Reshaping a nanobody interface against a bleomycin resistance protein

The target is a bleomycin resistance protein from Rhodospirillales, or possibly one domain of it. The site addressed here spans strands, loops and short stretches of helix, and mixes hydrophobic side chains with charged ones. The binder is a nanobody of 121 residues. All structures and outcomes described here are computed, and none comes from an experiment.

Target sequence: MARILSLRAELPSPDLDLSLPFYERLGFQVEGRHGDGFALLEREGWILHLWRTDDPALCRASSVYLQVDDVDGFHAAALAAGVKPFRGPPADRSWGMREVYYLDPAGCLLKVGQDADEDATDRD

Starting nanobody: EVQLVESGGGLVQPGGSLRLSCAASGSISNIVAMAWYRQAPGKGRELVAGILFQDALHYADSVKGRFTISRDNAKNTLYLQMNSLRPEDTAVYYCAFDFDDEERERIKTYWGQGTLVTVSS

Predicted complex (target, then binder):
């Protein structure tokens, strides 16, 4: 039986030079690039592809979820690198996650989250 | 509802200039990106210049140094100054504004109808 060896996110961009600096500020490294059509990014062994599209609506509709061990730390590092959150800083959500969101320059949505303490906001 | 109206296209000689305008009408709040795209016959739509998400100011390599994007917030108008025009700049040019629709928790993109730029001797 065939084995799955990896699973990778693929996000669209209208221009790779528009999108790449954002991911680099978030600590991704460019591991490969094919002209203006494709880029391979890596962080901590996790692979993200950027691919060029002529359809900007695909960018606005695309997302990836990053589950991290410290969402507040992720946000602090992003701020220090000049990356602004979308719709506010990390917050506990009703579905049990603490999350922060980012729009990349093309409008792709990055959701970053960790398991939240289920009672943290209710005790106050 | 937002409506975008482009103007300023036309026929121009190589080396000439045009200034495109994109005026937004209606109630405008929470604009998060504004851009010009173009589509030549038989080709896909490509980003030309943008004041995009994360405050990214971006130009396609093919237009750097020749085109300038600017905005007038008081008039909700986006401009594209196109200098040193070449035949390969011939395309329909579209403006796009992206709004954060907080009520529906999504980004809405509005497009103009397009304005034709033809660069030919």
């Amino acid at each position: 039986m065939a084995r799955i060896l990896s699973l990778r996110a693929e996000l669209p961009s209208p221009d790779l030079d528009l999108s790449l600096p954002f991911y680099e500020r978030l600590g991704f490294q460019v591991e490969g690039r094919h002209g203006d059509g494709f880029a391979l990014l890596e962080r901590e062994g996790w692979i993200l592809h950027l691919w060029r599209t002529d359809d900007p609506a695909l960018c606005r509709a695309s997302s990836v979820y990053l589950q991290v061990d410290d969402v507040d730390g992720f946000h602090a590092a992003a701020l220090a690198a000049g990356v602004k959150p979308f719709r506010g800083p990390p917050a506990d959500r009703s579905w049990g996650m603490r999350e922060v969101y980012y729009l990349d320059p093309a409008g792709c949505l990055l959701k970053v989250g960790q398991d939240a303490d289920e009672d943290a906001t209710d005790r106050d | 509802e937002v409506q975008l109206v482009e103007s300023g296209g036309g026929l121009v000689q190589p080396g000439g200039s045009l200034r495109l305008s994109c005026a937004a009408s209606g109630s405008i709040s929470n604009i998060v990106a504004m851009a010009w795209y173009r589509q030549a016959p038989g080709k896909g739509r490509e980003l030309v210049a943008g004041i995009l998400f994360q405050d990214a100011l971006h130009y396609a390599d093919s237009v750097k140094g020749r085109f300038t994007i600017s905005r007038d917030n008081a008039k909700n108008t986006l401009y594209l100054q196109m200098n040193s025009l070449r035949p390969e700049d011939t395309a329909v040019y579209y403006c796009a504004f992206d709004f954060d629709d907080e009520e529906r928790e999504r980004i809405k993109t509005y497009w103009g109808q397009g304005t034709l730029v033809t660069v030919s001797s």

Residues are numbered sequentially along each chain, without an antibody numbering scheme. At the start, the nanobody's CDR2 loop lies against target Leu18, Phe22, Lys84 and the stretch from Leu103 to Gly107, while CDR3 reaches Arg60, Phe86 and Arg87. Each mutant is built on the current lead, the best design so far, and compared with it. Replaced residues always belong to the nanobody, and the partners they touch belong to the target.

Mutant 1. The replacements p.Arg106Gly and p.Ile107Pro fall in CDR3, where Arg106 only grazes Arg87 and Ile107 rests against Phe86 and Leu103. Predicted binding is improved, and this mutant becomes the current lead. Gly106 makes little contact and Pro107 keeps only Leu103, but their neighbors gain: Asp100 packs against Arg87, the Arg104 backbone hydrogen-bonds to it, and Glu105 forms a salt bridge with Lys111. Flexible glycine beside rigid proline may let the loop settle into a better shape.

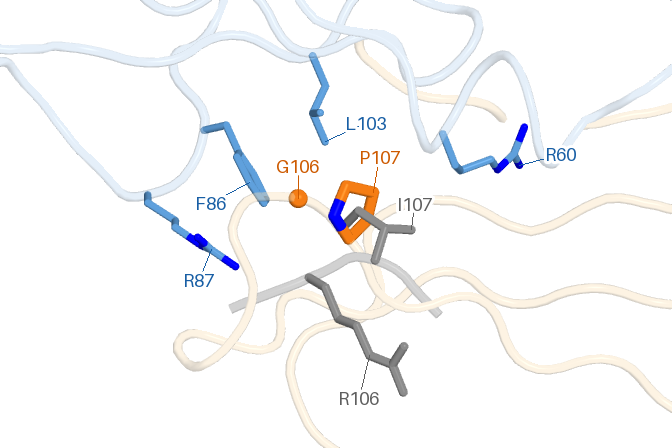
Close-up of p.Arg106Gly and p.Ile107Pro near target Arg60, Phe86, Arg87 and Leu103, with old side chains gray, new ones orange and target residues blue. In every panel, a dashed line is a polar contact in that particular model; the description keeps to bonds found in a majority of the models.

Mutant 2. CDR2 Leu52 lies against Leu18, and CDR3 Pro107 against Leu103. With p.Leu52Tyr and p.Pro107Val, the nanobody is predicted to bind far more weakly, and the lead stands. No reliable pose emerges, so contacts cannot explain the loss. Tyrosine may crowd the site, or valine may relax a useful bend in the loop.

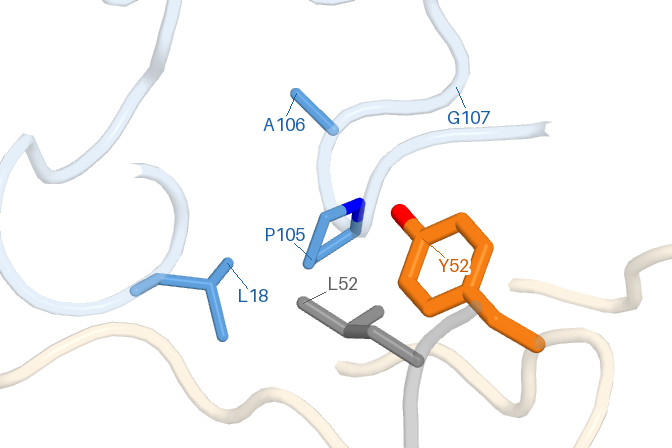
Close-up of p.Leu52Tyr with target Leu18, Pro105, Ala106 and Gly107.

Mutant 3. Here p.Leu52Glu puts a charge at the contact with Leu18, while p.Asp98Glu lengthens the CDR3 acid that pairs with Arg60. The pair is expected to reduce affinity sharply and is dropped. The complex cannot be modelled with confidence. A carboxylate is a poor partner for leucine, though altered salt bridge geometry could also be responsible.

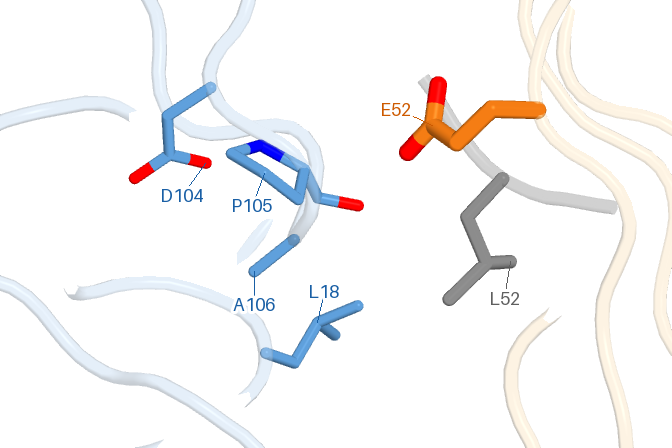
Close-up of p.Leu52Glu, overlaid on the lead's pose, with target Leu18, Asp104, Pro105 and Ala106.

Mutant 4. This mutant combines p.Phe53Leu with p.Asp100Glu. In CDR2, Phe53 covers Arg60, Leu103, Pro105, Ala106 and Gly107; in CDR3, Asp100 packs against Phe86 and Arg87 and forms a salt bridge with the latter. Predicted binding is greatly reduced, so neither replacement is kept. With no dependable pose, the cause stays open. Both changes preserve chemical class, which suggests that shape or reach matters at one or both positions.

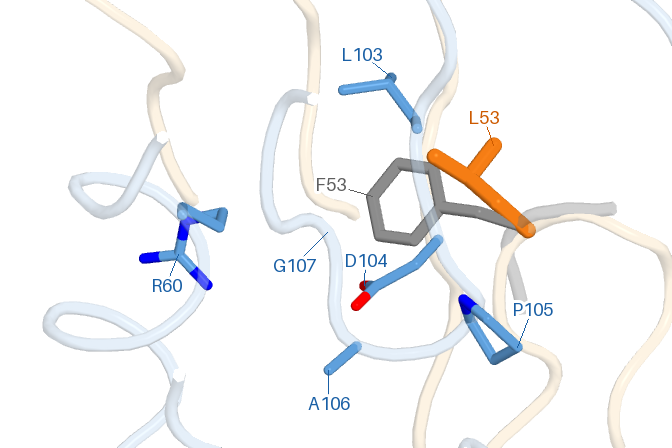
Close-up of p.Phe53Leu with target Arg60 and Leu103 through Gly107.

Mutant 5. The replacements are p.Ala33Asn, at a CDR1 position with no steady contact, and p.Gln54Asp in CDR2, where glutamine touches Phe22 and hydrogen-bonds to the backbone of Lys84 and Leu103. The mutant is predicted to bind more weakly and is set aside. Asn33 merely brushes Pro105, Asp54 pairs with Arg25 instead, and Phe53 leaves Arg60, Leu103 and Pro105. The nanobody appears to shift, perhaps because aspartate's side chain cannot donate hydrogen bonds as glutamine's can.

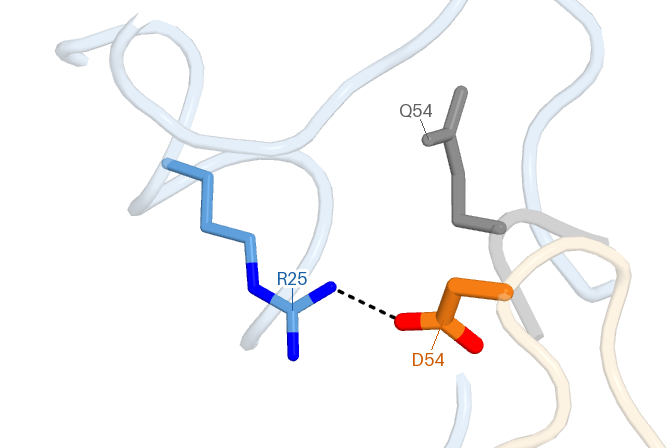
Close-up of p.Gln54Asp with target Arg25, the lead overlaid on the mutant's pose.

Mutant 6. CDR2 His58 packs against Asp15 and Leu18, while Gly106 hardly reaches Phe86 and Arg87. Introducing p.His58Phe and p.Gly106Arg is expected to enhance affinity, and both pass into the current lead. Phe58 extends its packing to Pro14. Arg106, now beside proline, finds a different surface than it did at the start, lying on Arg60, Ala61 and Leu109 and hydrogen-bonding to the backbone of Arg60 and Ser62. Phe53 also gains a backbone hydrogen bond with Pro105, while Leu52 loosens from Leu18. Either new side chain could account for the gain by covering more surface.

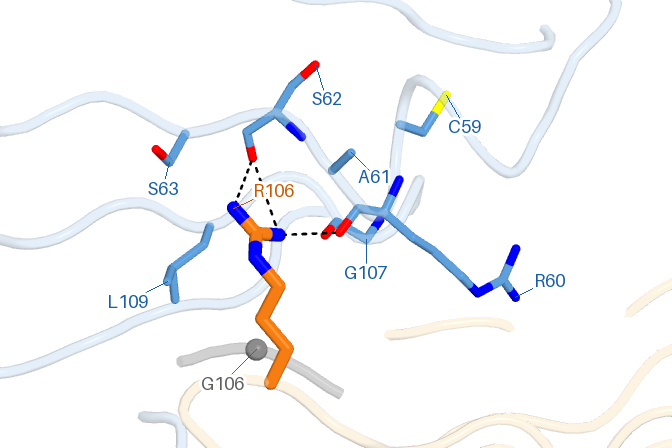
Close-up of p.Gly106Arg with target Cys59 through Ser63, Gly107 and Leu109.

Mutant 7. Next, p.Phe53Pro removes the ring lying on Arg60 and the Leu103 to Gly107 stretch, and p.Asp100Tyr removes the acid paired with Arg87. The result is predicted to bind much more weakly, leaving the lead in place. Pro53 retains only Leu103 and Pro105 and, having no amide hydrogen, cannot make the backbone bond. Tyr100 packs against Phe86 and Arg87 without a salt bridge, and Arg106 loses its bond to Arg60. Both loops probably lose grip.

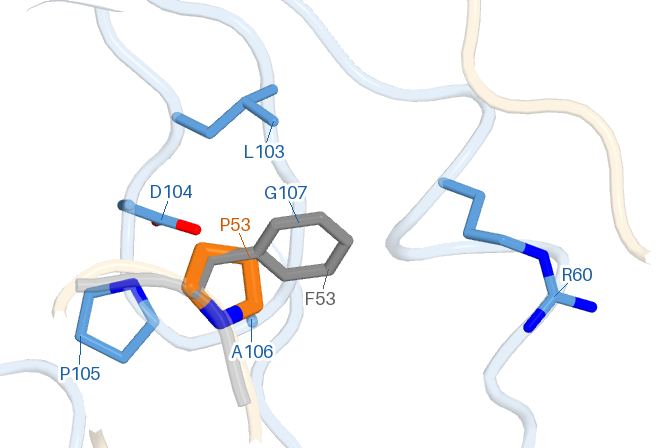
Close-up of p.Phe53Pro with target Arg60 and Leu103 through Gly107.

Mutant 8. Two CDR3 arginines change through p.Arg104Val and p.Arg106Leu. Arg104 binds Arg87 through its backbone, whereas Arg106 spans Arg60 to Ser62 and Leu109. Predicted binding is reduced, and the arginines stay. Val104 preserves the backbone bond, but Leu106 reaches only Leu109. The likelier cause is therefore leucine, which is shorter and has no side chain donor for the target's backbone.

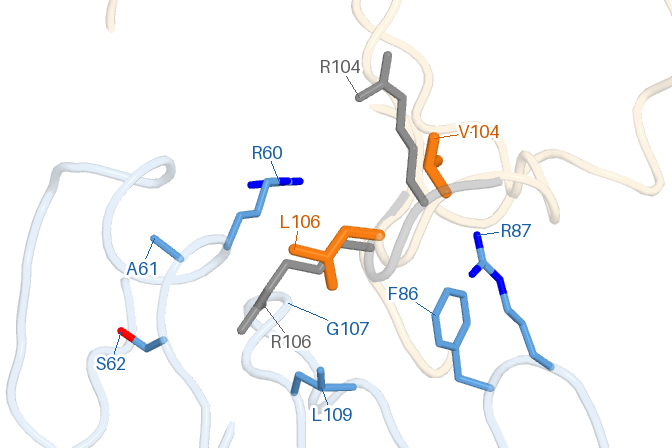
Close-up of p.Arg104Val and p.Arg106Leu with target Arg60, Ala61, Ser62, Phe86, Arg87, Gly107 and Leu109.

Mutant 9. With p.Phe53His and p.Arg106Asn, smaller polar residues take over the contacts around Pro105 and Ala61, respectively. This is expected to reduce affinity, and the mutant is not retained. His53 gives up Arg60, Ala106 and the backbone bond with Pro105. Asn106 still bonds to the Arg60 backbone and touches Leu109, but misses Ala61 and Ser62. Polar groups seemingly do not make up for the lost coverage.

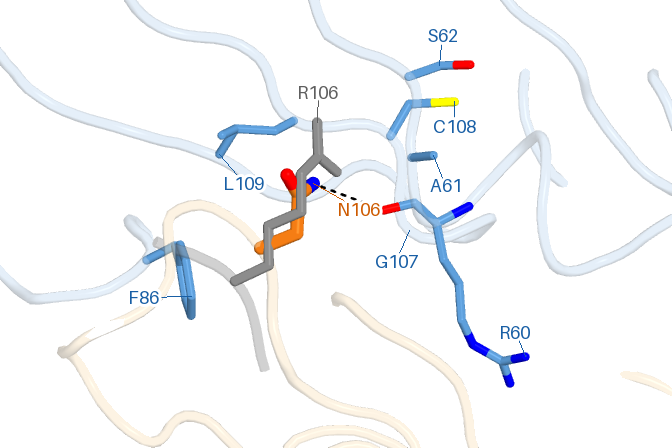
Close-up of p.Arg106Asn with target Arg60, Ala61, Ser62, Phe86 and Gly107 through Leu109.

Mutant 10. Phe58 covers Pro14, Asp15 and Leu18, and Asp100 holds Phe86 and Arg87. After p.Phe58Ser and p.Asp100Leu, the nanobody is predicted to bind more weakly, so the lead is unchanged. Ser58 touches only Leu18 and Leu100 only Phe86. The backbones of Asp101 and Glu102 pick up Arg87, apparently without offsetting the loss of the ring and of Asp100's polar contact.

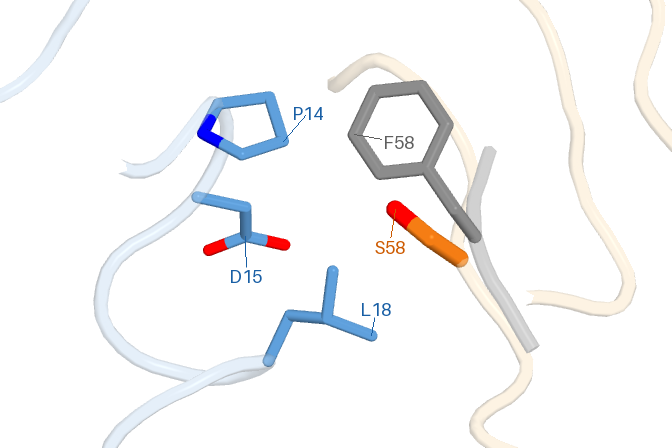
Close-up of p.Phe58Ser with target Pro14, Asp15 and Leu18.

Mutant 11. The replacements p.Asp100Asn and p.Arg104Tyr alter two partners of Arg87, one held by a salt bridge and the other through its backbone. Predicted binding is essentially unchanged, and the current lead is kept. Asn100 hydrogen-bonds to Arg87 and to the Phe86 backbone while still packing on Phe86, and Tyr104 retains the backbone bond. A neutral group of aspartate's size can apparently stand in for the charge, and the side chain at 104 seems to matter little.

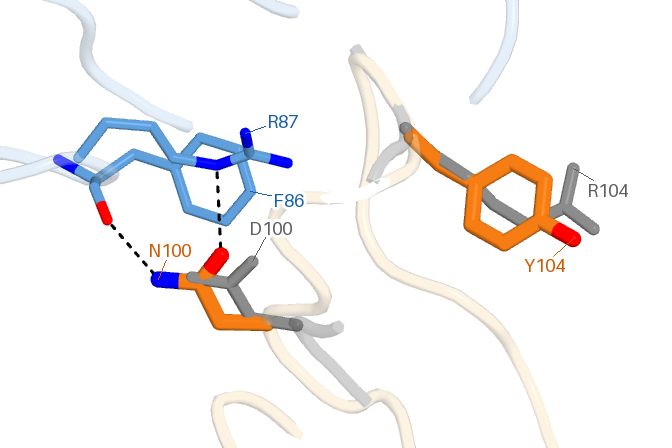
Close-up of p.Asp100Asn and p.Arg104Tyr with target Phe86 and Arg87.

Mutant 12. Leu52 now only skims Leu18 and Pro105, while Asp100 still engages Phe86 and Arg87. Combining p.Leu52Ile with p.Asp100Ser is expected to reduce affinity severely, and both are discarded. No convincing pose is found to explain this. Serine may be too short to hold Arg87, or Leu52 may support the shape of CDR2 in a way its light contacts do not reveal.

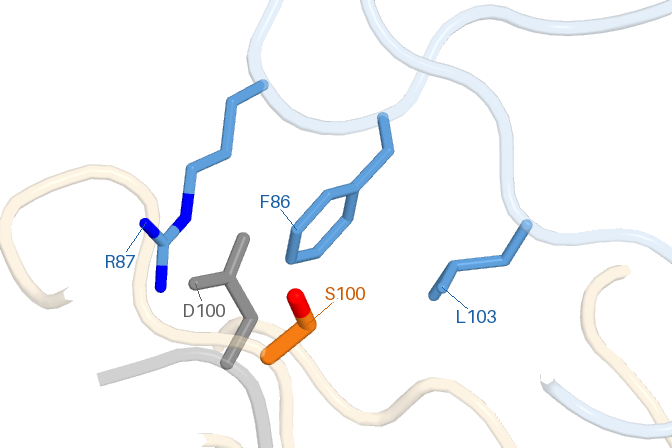
Close-up of p.Asp100Ser, overlaid on the lead's pose, with target Phe86, Arg87 and Leu103.

Mutant 13. In CDR3, p.Arg106Trp changes the residue spanning Arg60 to Ser62 and Leu109, and p.Thr109Gln changes one that just brushes Arg60. The mutant is predicted to bind more tightly and becomes the current lead. Trp106 packs along Arg60, Ala61, Ser62, Ser63 and Leu109 and hydrogen-bonds to the Gly107 backbone. Gln109 remains peripheral, and framework Tyr37 loses Pro56. The indole, a broad face with its own hydrogen bond donor, is the likelier contributor, although it is not tested alone.

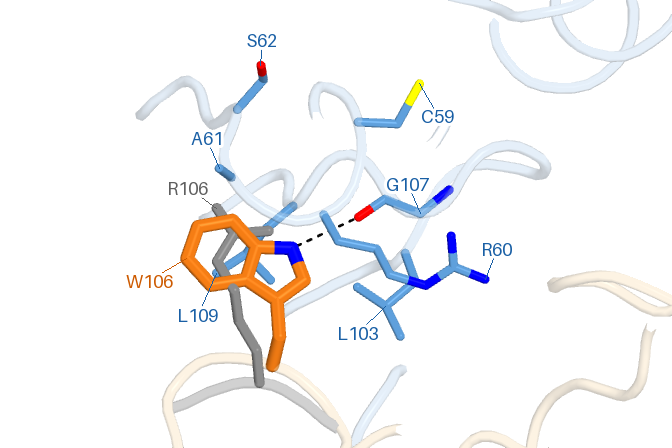
Close-up of p.Arg106Trp with target Cys59 through Ser62, Leu103, Gly107 and Leu109.

Mutant 14. Two CDR3 acids change through p.Asp98Tyr and p.Glu105Ser. Asp98 pairs with Arg60, and Glu105 pairs with Lys111 while packing against Leu109. Predicted binding is reduced, so the acids remain. Tyr98 packs on Arg60, and Ser105 makes only glancing contacts. Both salt bridges disappear, and the added packing probably cannot compensate on this positively charged surface.

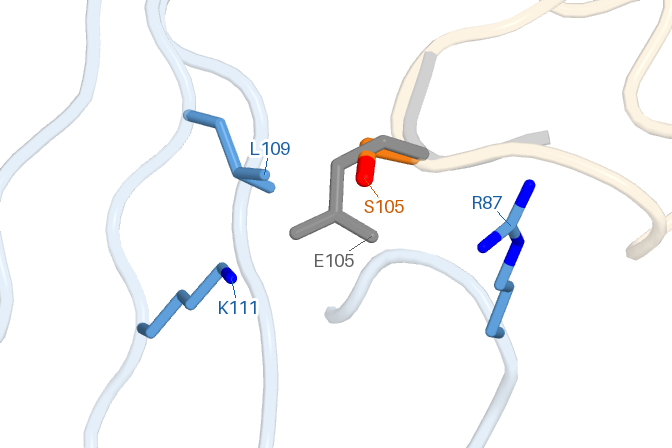
Close-up of p.Glu105Ser with target Arg87, Leu109 and Lys111.

Mutant 15. Phe53 lies on Leu103 and Pro105 to Gly107, and Asp98 pairs with Arg60. The mutant carrying p.Phe53Ser and p.Asp98Lys is predicted to bind far more weakly and is dropped. It yields no trustworthy pose. Stripping away the ring and placing a positive charge near Arg60 are both plausible causes.

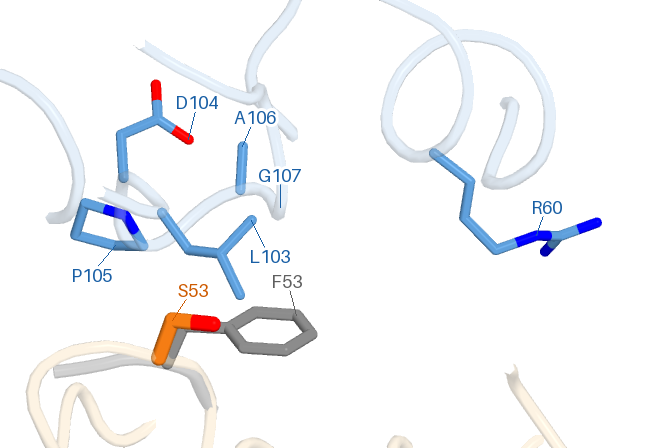
Close-up of p.Phe53Ser with target Arg60 and Leu103 through Gly107.

Mutant 16. Here p.Phe53Ser, at the same contact around Pro105, is joined by p.Ala56Met, at a CDR2 position touching Leu18 and Pro105. Predicted binding is greatly reduced, and the lead stands. Met56 keeps alanine's partners, but Ser53 holds only Leu103. Phe58 also leaves Pro14 and Leu18, and Trp106 loses its bond to Gly107. Since both Ser53 mutants fare poorly, the missing ring is the likely common cause, though methionine's bulk may add to it.

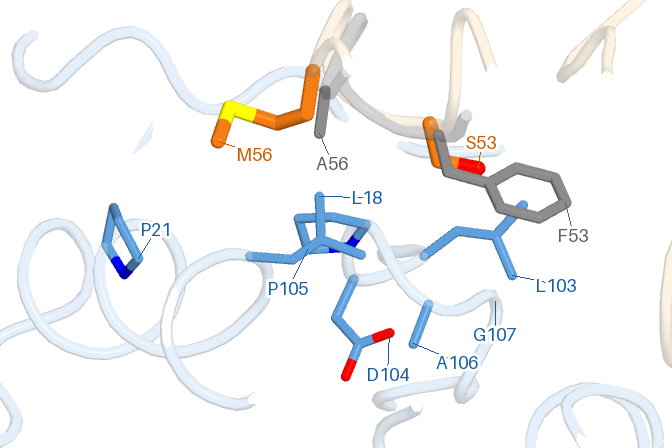
Close-up of p.Phe53Ser and p.Ala56Met with target Leu18, Pro21 and Leu103 through Gly107.

The best design overall is mutant 13, which differs from the start by p.His58Phe, p.Arg106Trp, p.Ile107Pro and p.Thr109Gln. It is predicted to bind far more tightly than the starting nanobody, and its interface is modelled with confidence.

Final nanobody: EVQLVESGGGLVQPGGSLRLSCAASGSISNIVAMAWYRQAPGKGRELVAGILFQDALFYADSVKGRFTISRDNAKNTLYLQMNSLRPEDTAVYYCAFDFDDEEREWPKQYWGQGTLVTVSS

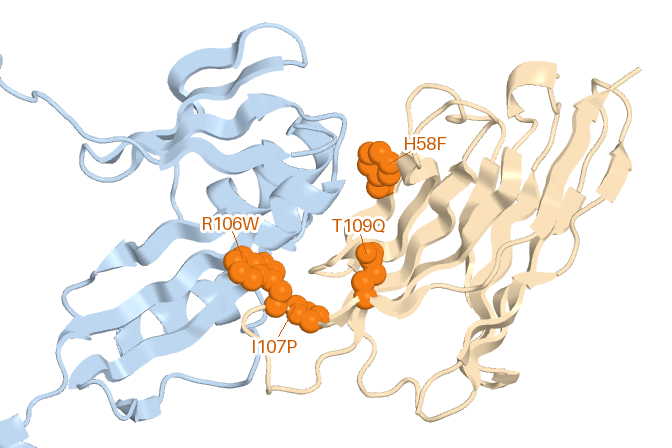
The whole final complex, with the target pale blue, the nanobody pale orange and side chains that differ from the start shown as orange spheres.

Because replacements come in pairs, the preferences of single positions are inferred. In CDR2, the predictions favor phenylalanine at 53 over target Leu103 and Pro105 to Gly107, glutamine at 54 for the backbone of Lys84 and Leu103, and phenylalanine at 58 over Pro14, Asp15 and Leu18. In CDR3, they favor a large side chain with a hydrogen bond donor at 106, tryptophan being the best seen, next to Pro107 resting on Phe86 and Leu103. They also favor acids at 98 and 105, facing target Arg60 and Lys111, and aspartate or asparagine at 100, facing Arg87. Position 104 works through its backbone and appears tolerant. The predictions argue against replacing Phe53, shrinking 58 or 106, giving up the salt bridges at 98 and 105, or changing the size of 100. Leu52 is also best left alone, since every mutant that alters it loses a reliable pose.